The target here is a putative low-complexity protein from the cyanobacterium Allocoleopsis, and the sequence shown may be only one domain of it. The binder is a nanobody, a single antibody domain that reaches its target mainly through three loops, CDR1 to CDR3. Everything below is computed, not measured: both the structures and each reported effect come from a structure prediction model, the effects from its interface score.

Target sequence: MKTKKAMKTSELLSRYAVGQRDFRGANLMGAQLKKVNLSYADFSGADLRGANLTSANLSYANLQEATLTGANLTEANLTKVNLTQTHIHEANFSRANLRGAIMPDGVIQT

Starting nanobody: QVQLQESGGGLVQPGGSLRLSCAASGSISGLFRMGWYRQDPGKGRELVALIYYPGIIVYAGSVKGRFTISRDNAKNTVYLEMSSLKPEDTAVYYCNAKLSRSGFSFSDFWGQGTQVTVSS

Predicted structure:
Amino acid sequence: MKTKKAMKTSELLSRYAVGQRDFRGANLMGAQLKKVNLSYADFSGADLRGANLTSANLSYANLQEATLTGANLTEANLTKVNLTQTHIHEANFSRANLRGAIMPDGVIQT
Amino acid sequence: QVQLQESGGGLVQPGGSLRLSCAASGSISGLFRMGWYRQDPGKGRELVALIYYPGIIVYAGSVKGRFTISRDNAKNTVYLEMSSLKPEDTAVYYCNAKLSRSGFSFSDFWGQGTQVTVSS
């Protein structure tokens, strides 16, 4: 069992800018992603432990089975995000917009 | 094993207020969320309010703006402040706790229920 090679923030953003949305399983532990636009991206199974996602736009993103332990999502746009089976322990969701989000146990936030 | 003790129900006039509380005890390691469901006779339980471990709160649309859920982590107790109560809020209110035992294998625990009756 091997830790996936870390994806650099610059690589992620370059791929996103040219239309890529498939980042399933990406290793983004500790990534600095403040205020970035990652809407509609597929981060299923991604490792986002300790990532700084302050004020990031993750609307409509898929975070199913991702790990957000210790991530900072303060003021993030998480509208309609899929958090099914996402590890959210110790994550900071202060002032995040979770309207329409699917919570880790399947409850839809209204 | 988890035990949930509800209190605070009763009879109240329309427009009135009640405060429900639910204390969790026992083997509460892995507590994922707590909250309240309610049930009319002959119907399934419907969501009222939930509070998740990192503090995320979900309300049913019918109670949003009138009910407030909160949690005292030191006492493992969740509260439901109900205001502007309407006859349609009449129901048995059940405390629910969901624990994560292994990954996302959840165990649900339920209180005995407390009656809330809103009538003139």

Both chains are numbered sequentially from the first residue shown. The site lies towards the target's C-terminal end. Its strands contribute Met103, Val107, Ile108 and Gln109, and its loops include Gln85 to Ala91, Phe93, Leu98, Pro104 and Asp105. That makes a greasy patch (Ile88, Phe93, Leu98, Met103, Val107) beside an acidic spot at Asp105 and a polar stretch around Gln85 to His89. Each mutant below was built on the best design so far, which I'll call the baseline.

The first mutant combined L50G and I57V, both in CDR2. Together they were predicted to make the binder less potent than the baseline, which stayed as it was. In the baseline, Leu50 rested against the target's Val107, while Ile57 used its backbone to hydrogen-bond Gln109. The model gave no reliable placement for the mutant, so its new contacts are unknown. A plausible reason is that glycine has no side chain to cover Val107.

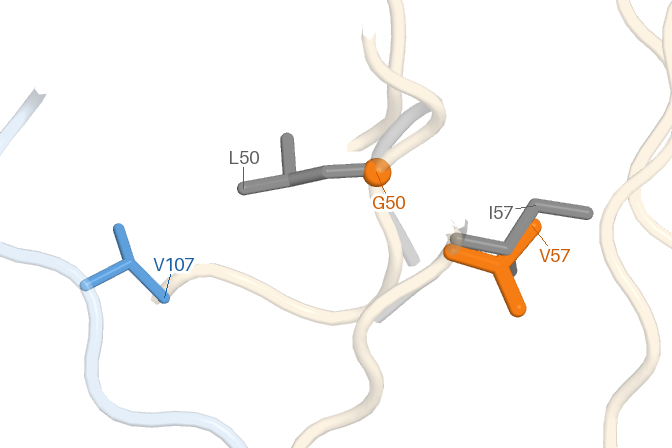
Close-up of L50G and I57V, with the old side chains in gray, the new ones in orange and the target's Val107 in blue. These views use one predicted model apiece and draw its polar contacts as dashes; a bond that most other predictions lack is treated as absent in the text.

Next came Y52F and Y53F, again in CDR2. Swap in both and the binder ended up, by prediction, much weaker, so the baseline was kept. Tyr52 had touched Met103 and Asp105 and hydrogen-bonded to Asp105, and Tyr53 had leaned on His89. The mutant's pose was not trustworthy. Phenylalanine keeps the ring but loses the hydroxyl, so Phe52 could not replace that side-chain hydrogen bond, which probably hurt.

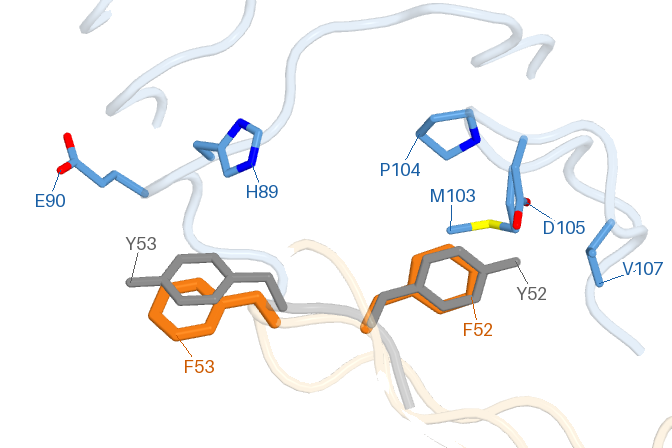
Close-up of Y52F and Y53F near the target's His89, Glu90, Met103, Pro104, Asp105 and Val107.

The third mutant paired R33M in CDR1 with L50D in CDR2. The pair was expected to lower affinity for the target by a large margin, and the baseline stood. Arg33 had formed a salt bridge with the target's Asp105, and Leu50 had covered Val107. No dependable complex was predicted, but the chemistry is suggestive: methionine cannot pair with an acid, and aspartate is a poor match for a greasy valine.

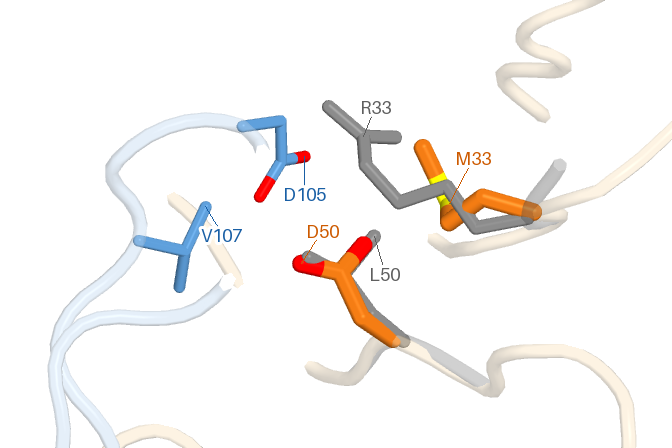
Close-up of R33M and L50D, laid onto the earlier design's pose, with the target's Asp105 and Val107.

L50V was then combined with Y53F, a milder change at position 50. This mutant was predicted to be less potent than the baseline, which was retained. Leu50's partner was Val107 and Tyr53's was His89. The model was unsure where the mutant sits, so the cause is open; valine is still greasy but smaller than leucine, and may fill the space less well.

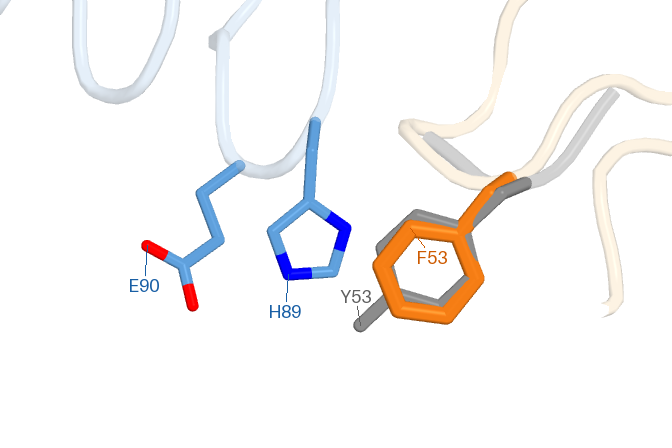
Close-up of Y53F with the target's His89 and Glu90.

I56W and V58K changed two more CDR2 positions. With both in place the binder came out as a far weaker one in the model, and the baseline didn't move. Ile56 had sat among Phe93, Leu98 and Met103, while Val58 had touched Gln109. The mutant's contacts could not be modelled with confidence. Tryptophan is much bulkier than isoleucine, so crowding in that pocket is one possible reason.

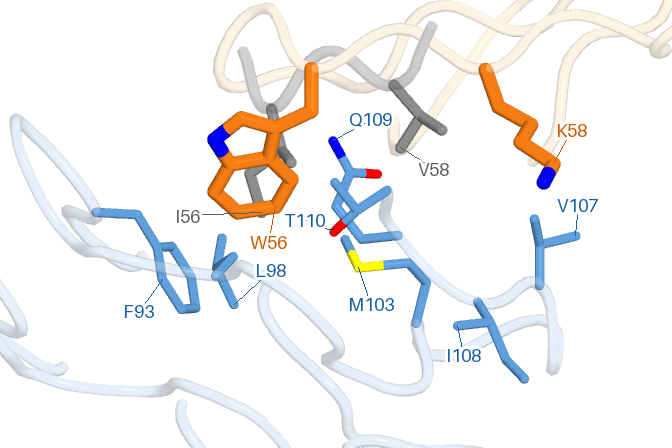
Close-up of I56W and V58K with the target's Phe93, Leu98, Met103, Val107, Ile108, Gln109 and Thr110.

Y52S and I56N came next. The two substitutions were expected to lower affinity strongly, leaving the baseline in place. Tyr52 had supplied both contact and a hydrogen bond at Asp105, and Ile56 had filled the greasy pocket. The predicted pose was again too uncertain to read. Both replacements are smaller or more polar, a likely poor trade against Phe93, Leu98 and Met103.

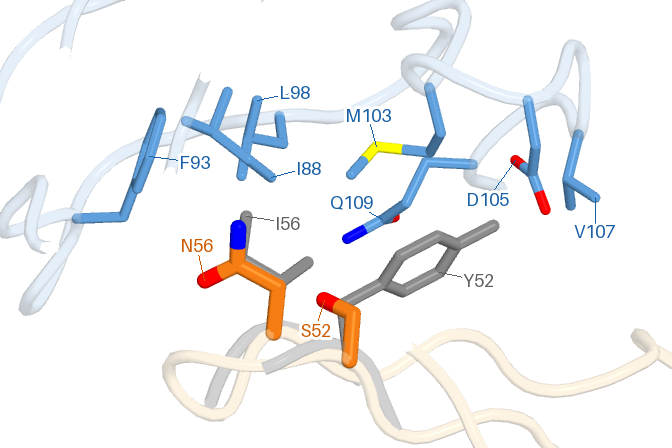
Close-up of Y52S and I56N, laid onto the earlier design's pose, with the target's Ile88, Phe93, Leu98, Met103, Asp105, Val107 and Gln109.

Y59K in CDR2 was tested with F106Y in CDR3. The mutant was predicted to be about as potent as the baseline, which was therefore kept. Tyr59 had made a backbone hydrogen bond to Thr110; Lys59 was left with only marginal contact there. Residue 106 touched Asp105 before and after. The simplest inference is that the Thr110 contact contributes little.

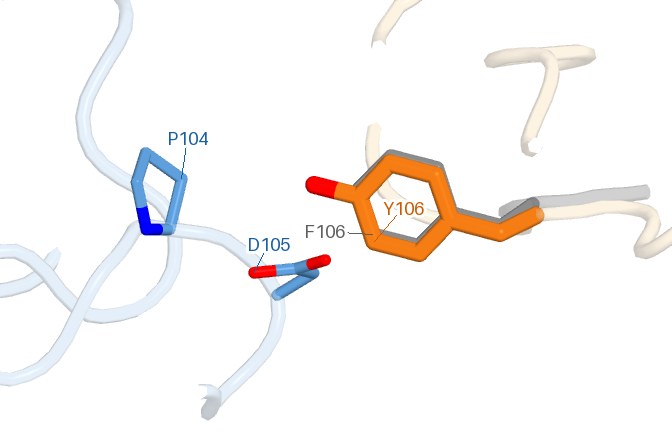
Close-up of F106Y with the target's Pro104 and Asp105.

K98R and S100R both fell in CDR3. Swap them in and the binder became, by prediction, a far stronger one, so this mutant became the new baseline. Lys98 had only touched Asp105, whereas Arg98 formed a salt bridge with it. Ser100 had no steady partner, whereas Arg100 hydrogen-bonded to His87. Those two added polar contacts probably account for the gain, though their shares can't be separated.

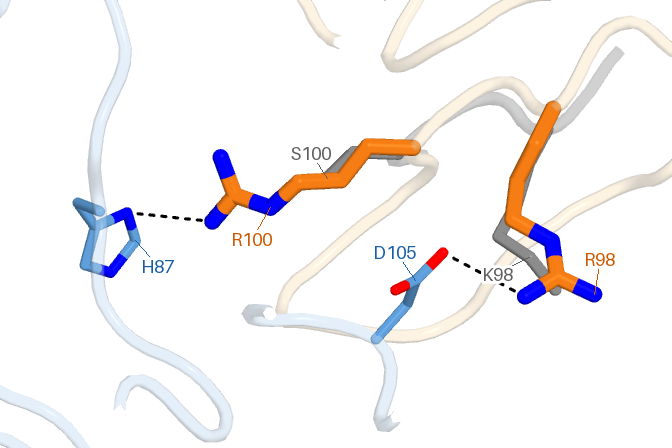
Close-up of K98R and S100R with the target's His87 and Asp105.

On that new baseline, V58L was joined with F106Y. The pair was expected to lower affinity, and the baseline was unchanged. Leu58 kept Val58's contact with Gln109 and added Met103, and Tyr106 still touched Asp105 as Phe106 had. Nothing in those contacts explains the drop.

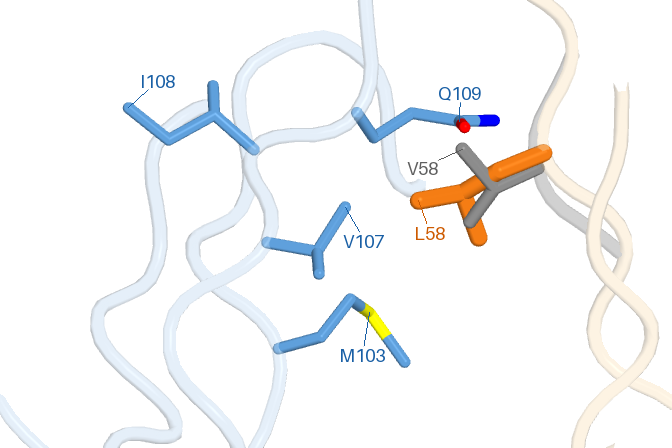
Close-up of V58L with the target's Met103, Val107, Ile108 and Gln109.

F104M and F106Y were both in CDR3. This mutant was predicted to be less potent than the baseline, which carried on. Phe104 had spanned Gln85, Thr86 and His87, while Met104 kept only Gln85. Tyr106 held Asp105 and gained a side-chain hydrogen bond to the backbone of Pro104. With one contact shrinking and another growing, the listed interactions don't settle the reason.

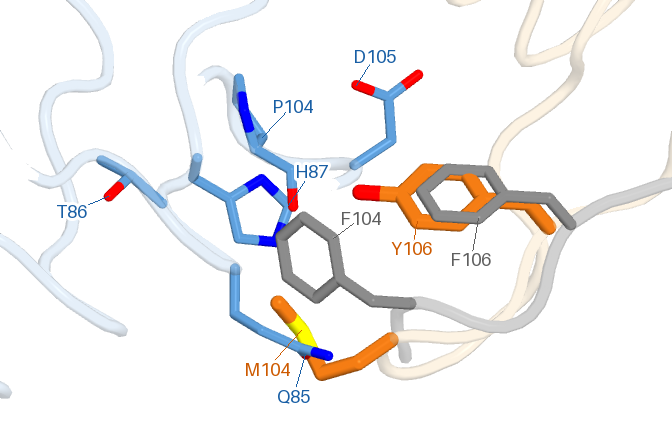
Close-up of F104M and F106Y with the target's Gln85, Thr86, His87, Pro104 and Asp105.

F32L in CDR1 was combined with F104G in CDR3. With both, the model made the binder a stronger one, and it became the baseline. Leu32 kept Phe32's contacts with Pro104 and Asp105. Gly104 gave up the aromatic contacts but made a backbone hydrogen bond to Gln85. Elsewhere, Arg100 gained hydrogen bonds to Gln85's side chain and backbone, and Val58 reached Val107. Perhaps the tiny glycine left room for Arg100.

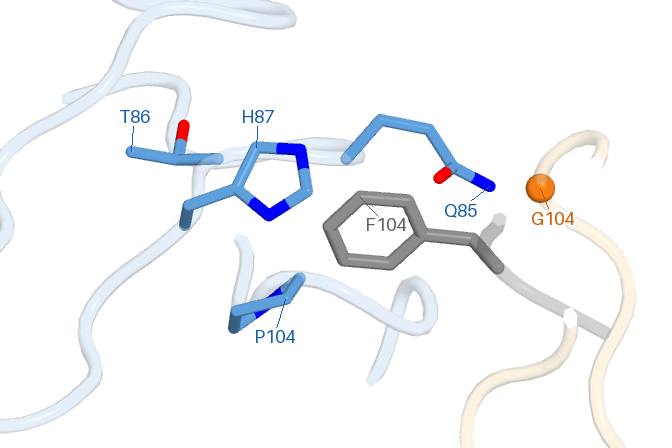
Close-up of F104G with the target's Gln85, Thr86, His87 and Pro104.

Y53D and Y59H returned to CDR2. Together they were expected to raise affinity, and the mutant was adopted as the baseline. Tyr53 had rested on His89, whereas Asp53 hydrogen-bonded to it. Residue 59 had little contact with Thr110 either way. The new polar link to His89 is the likelier source of the gain, but the two substitutions weren't separated.

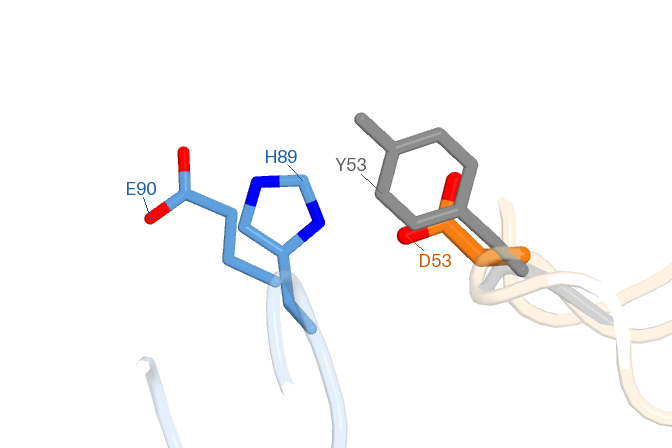
Close-up of Y53D with the target's His89 and Glu90.

L32H in CDR1 was paired with I57S in CDR2. The mutant was predicted to be far less potent, so the baseline remained. Oddly, His32 still met Pro104 and Asp105, and Ser57 still made the backbone hydrogen bond to Gln109. The visible losses were elsewhere: Arg100's hydrogen bond to His87 and Phe106's contact with Gln85. Those may explain part of the fall.

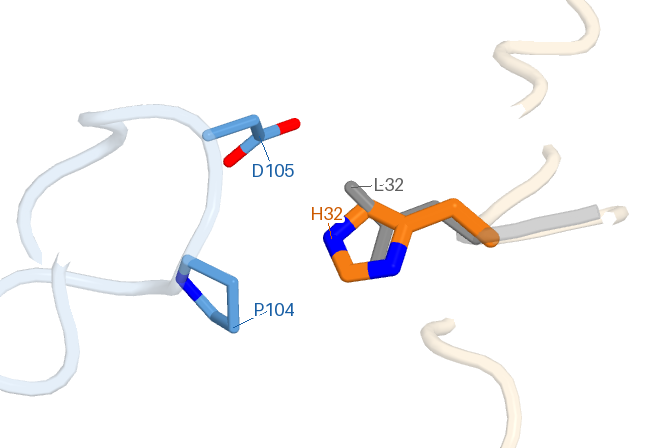
Close-up of L32H with the target's Pro104 and Asp105.

L32H appeared again, now with R98K. This combination ended up a weaker binder in the model, and the baseline held. His32 touched Ile88 as well as Pro104 and Asp105, and Phe106 gained Pro104. But Lys98 kept only contact with Asp105, without Arg98's salt bridge, and hydrogen bonds from Arg100 to His87 and from Gly104's backbone to Gln85 disappeared. Fewer polar links is the plausible reason.

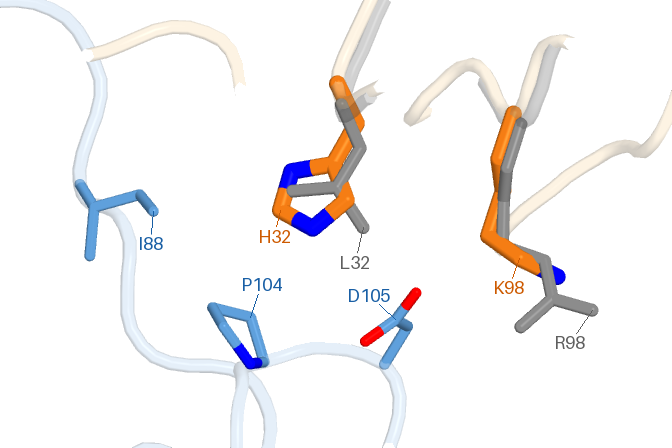
Close-up of L32H and R98K with the target's Ile88, Pro104 and Asp105.

R33Y in CDR1 went in with S107E in CDR3. The pair was expected to lower affinity severely, and the baseline was kept. Arg33 had held its salt bridge to Asp105, and Ser107 had no steady partner. The mutant's pose couldn't be relied on, but tyrosine carries no positive charge to offer Asp105, which probably matters.

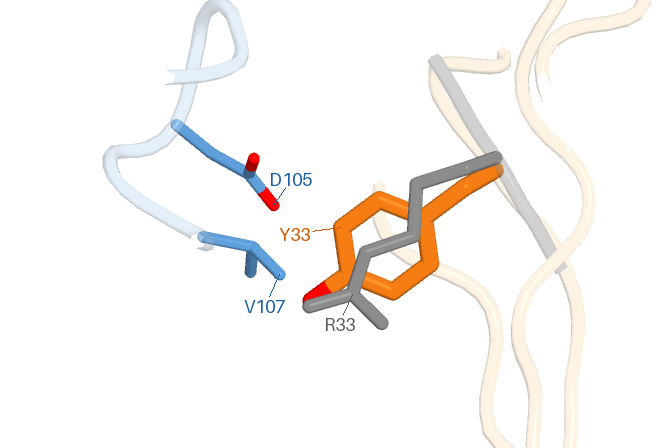
Close-up of R33Y, laid onto the earlier design's pose, with the target's Asp105 and Val107.

D53Y and R100S undid two earlier changes at once. The mutant was predicted to be far less potent, and the baseline stayed. Tyr53 touched His89 but lost Asp53's hydrogen bond. Ser100 had no steady contact, where Arg100 had hydrogen-bonded to Gln85, Thr86 and His87. Phe106 also let go of Gln85. The short serine probably can't span that polar stretch.

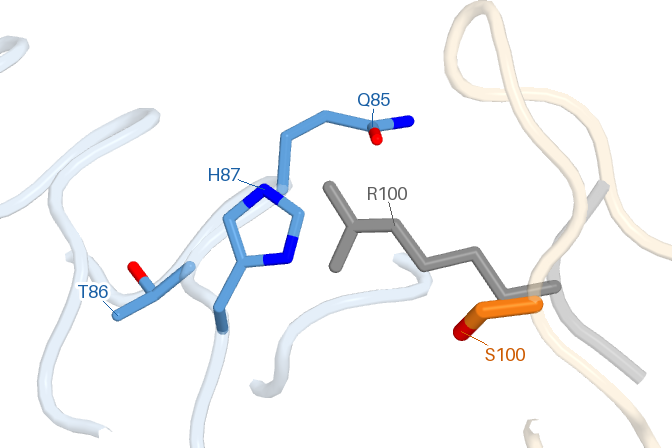
Close-up of R100S with the target's Gln85, Thr86 and His87.

D53G was combined with I56W, both in CDR2. Swap in the pair and the predicted result was a much weaker binder, so the baseline was retained. Gly53 lost the hydrogen bond to His89. Trp56 touched more of the target than Ile56 had, adding Leu83, Ile88 and Pro104 to Phe93, Leu98 and Met103. More contact clearly didn't rescue the mutant; losing Asp53's polar link may be part of why.

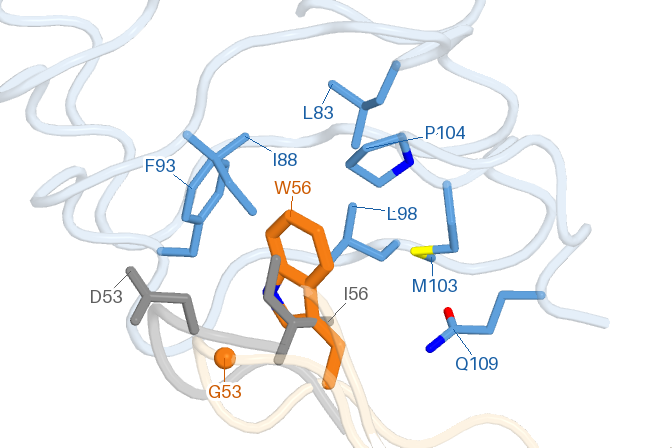
Close-up of D53G and I56W with the target's Leu83, Ile88, Phe93, Leu98, Met103, Pro104 and Gln109.

The best design overall is therefore the mutant that brought in Y53D and Y59H on top of K98R, S100R, F32L and F104G. It is predicted to bind far better than the starting nanobody, with a confident interface.

Best design: QVQLQESGGGLVQPGGSLRLSCAASGSISGLLRMGWYRQDPGKGRELVALIYDPGIIVHAGSVKGRFTISRDNAKNTVYLEMSSLKPEDTAVYYCNARLRRSGGSFSDFWGQGTQVTVSS

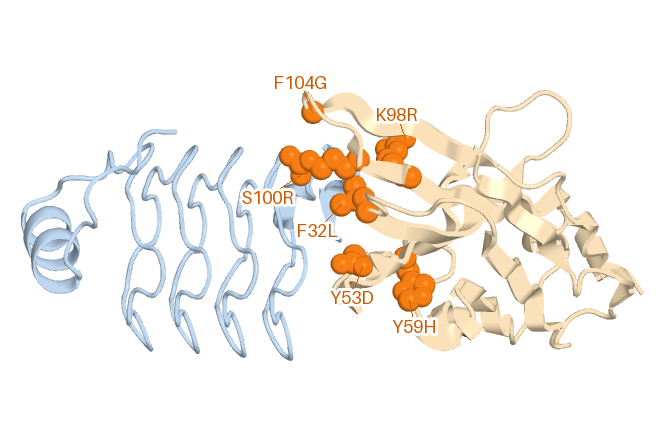
The whole final complex, with the target in pale blue, the binder in pale orange and the side chains that differ from the start as orange spheres.

So what does this target want? The predictions favor positive charge facing Asp105: arginine at 33 and 98, with Tyr52 adding a hydrogen bond. They favor a long, polar arginine at 100 to reach Gln85, Thr86 and His87, with glycine at 104 beside it, and aspartate at 53 for His89. For the greasy patch, keep Leu50 against Val107 and a mid-sized, nonpolar isoleucine at 56; asparagine and tryptophan there both came with large predicted losses. Leucine at 32 looks better than histidine, which sat in two losing pairs.

Position 59 seems tolerant, since lysine and histidine both appeared in mutants that held level or improved. F106Y is unclear: level in one pair, worse in two others. I'd leave 57 and 58 alone, though their changes were never tested separately. In fact every mutant carried two substitutions, so treat these as leanings, not proof. What to avoid, on these predictions, is removing the charge at 33, putting polar or oversized side chains at 56, and judging a substitution by how much target it touches.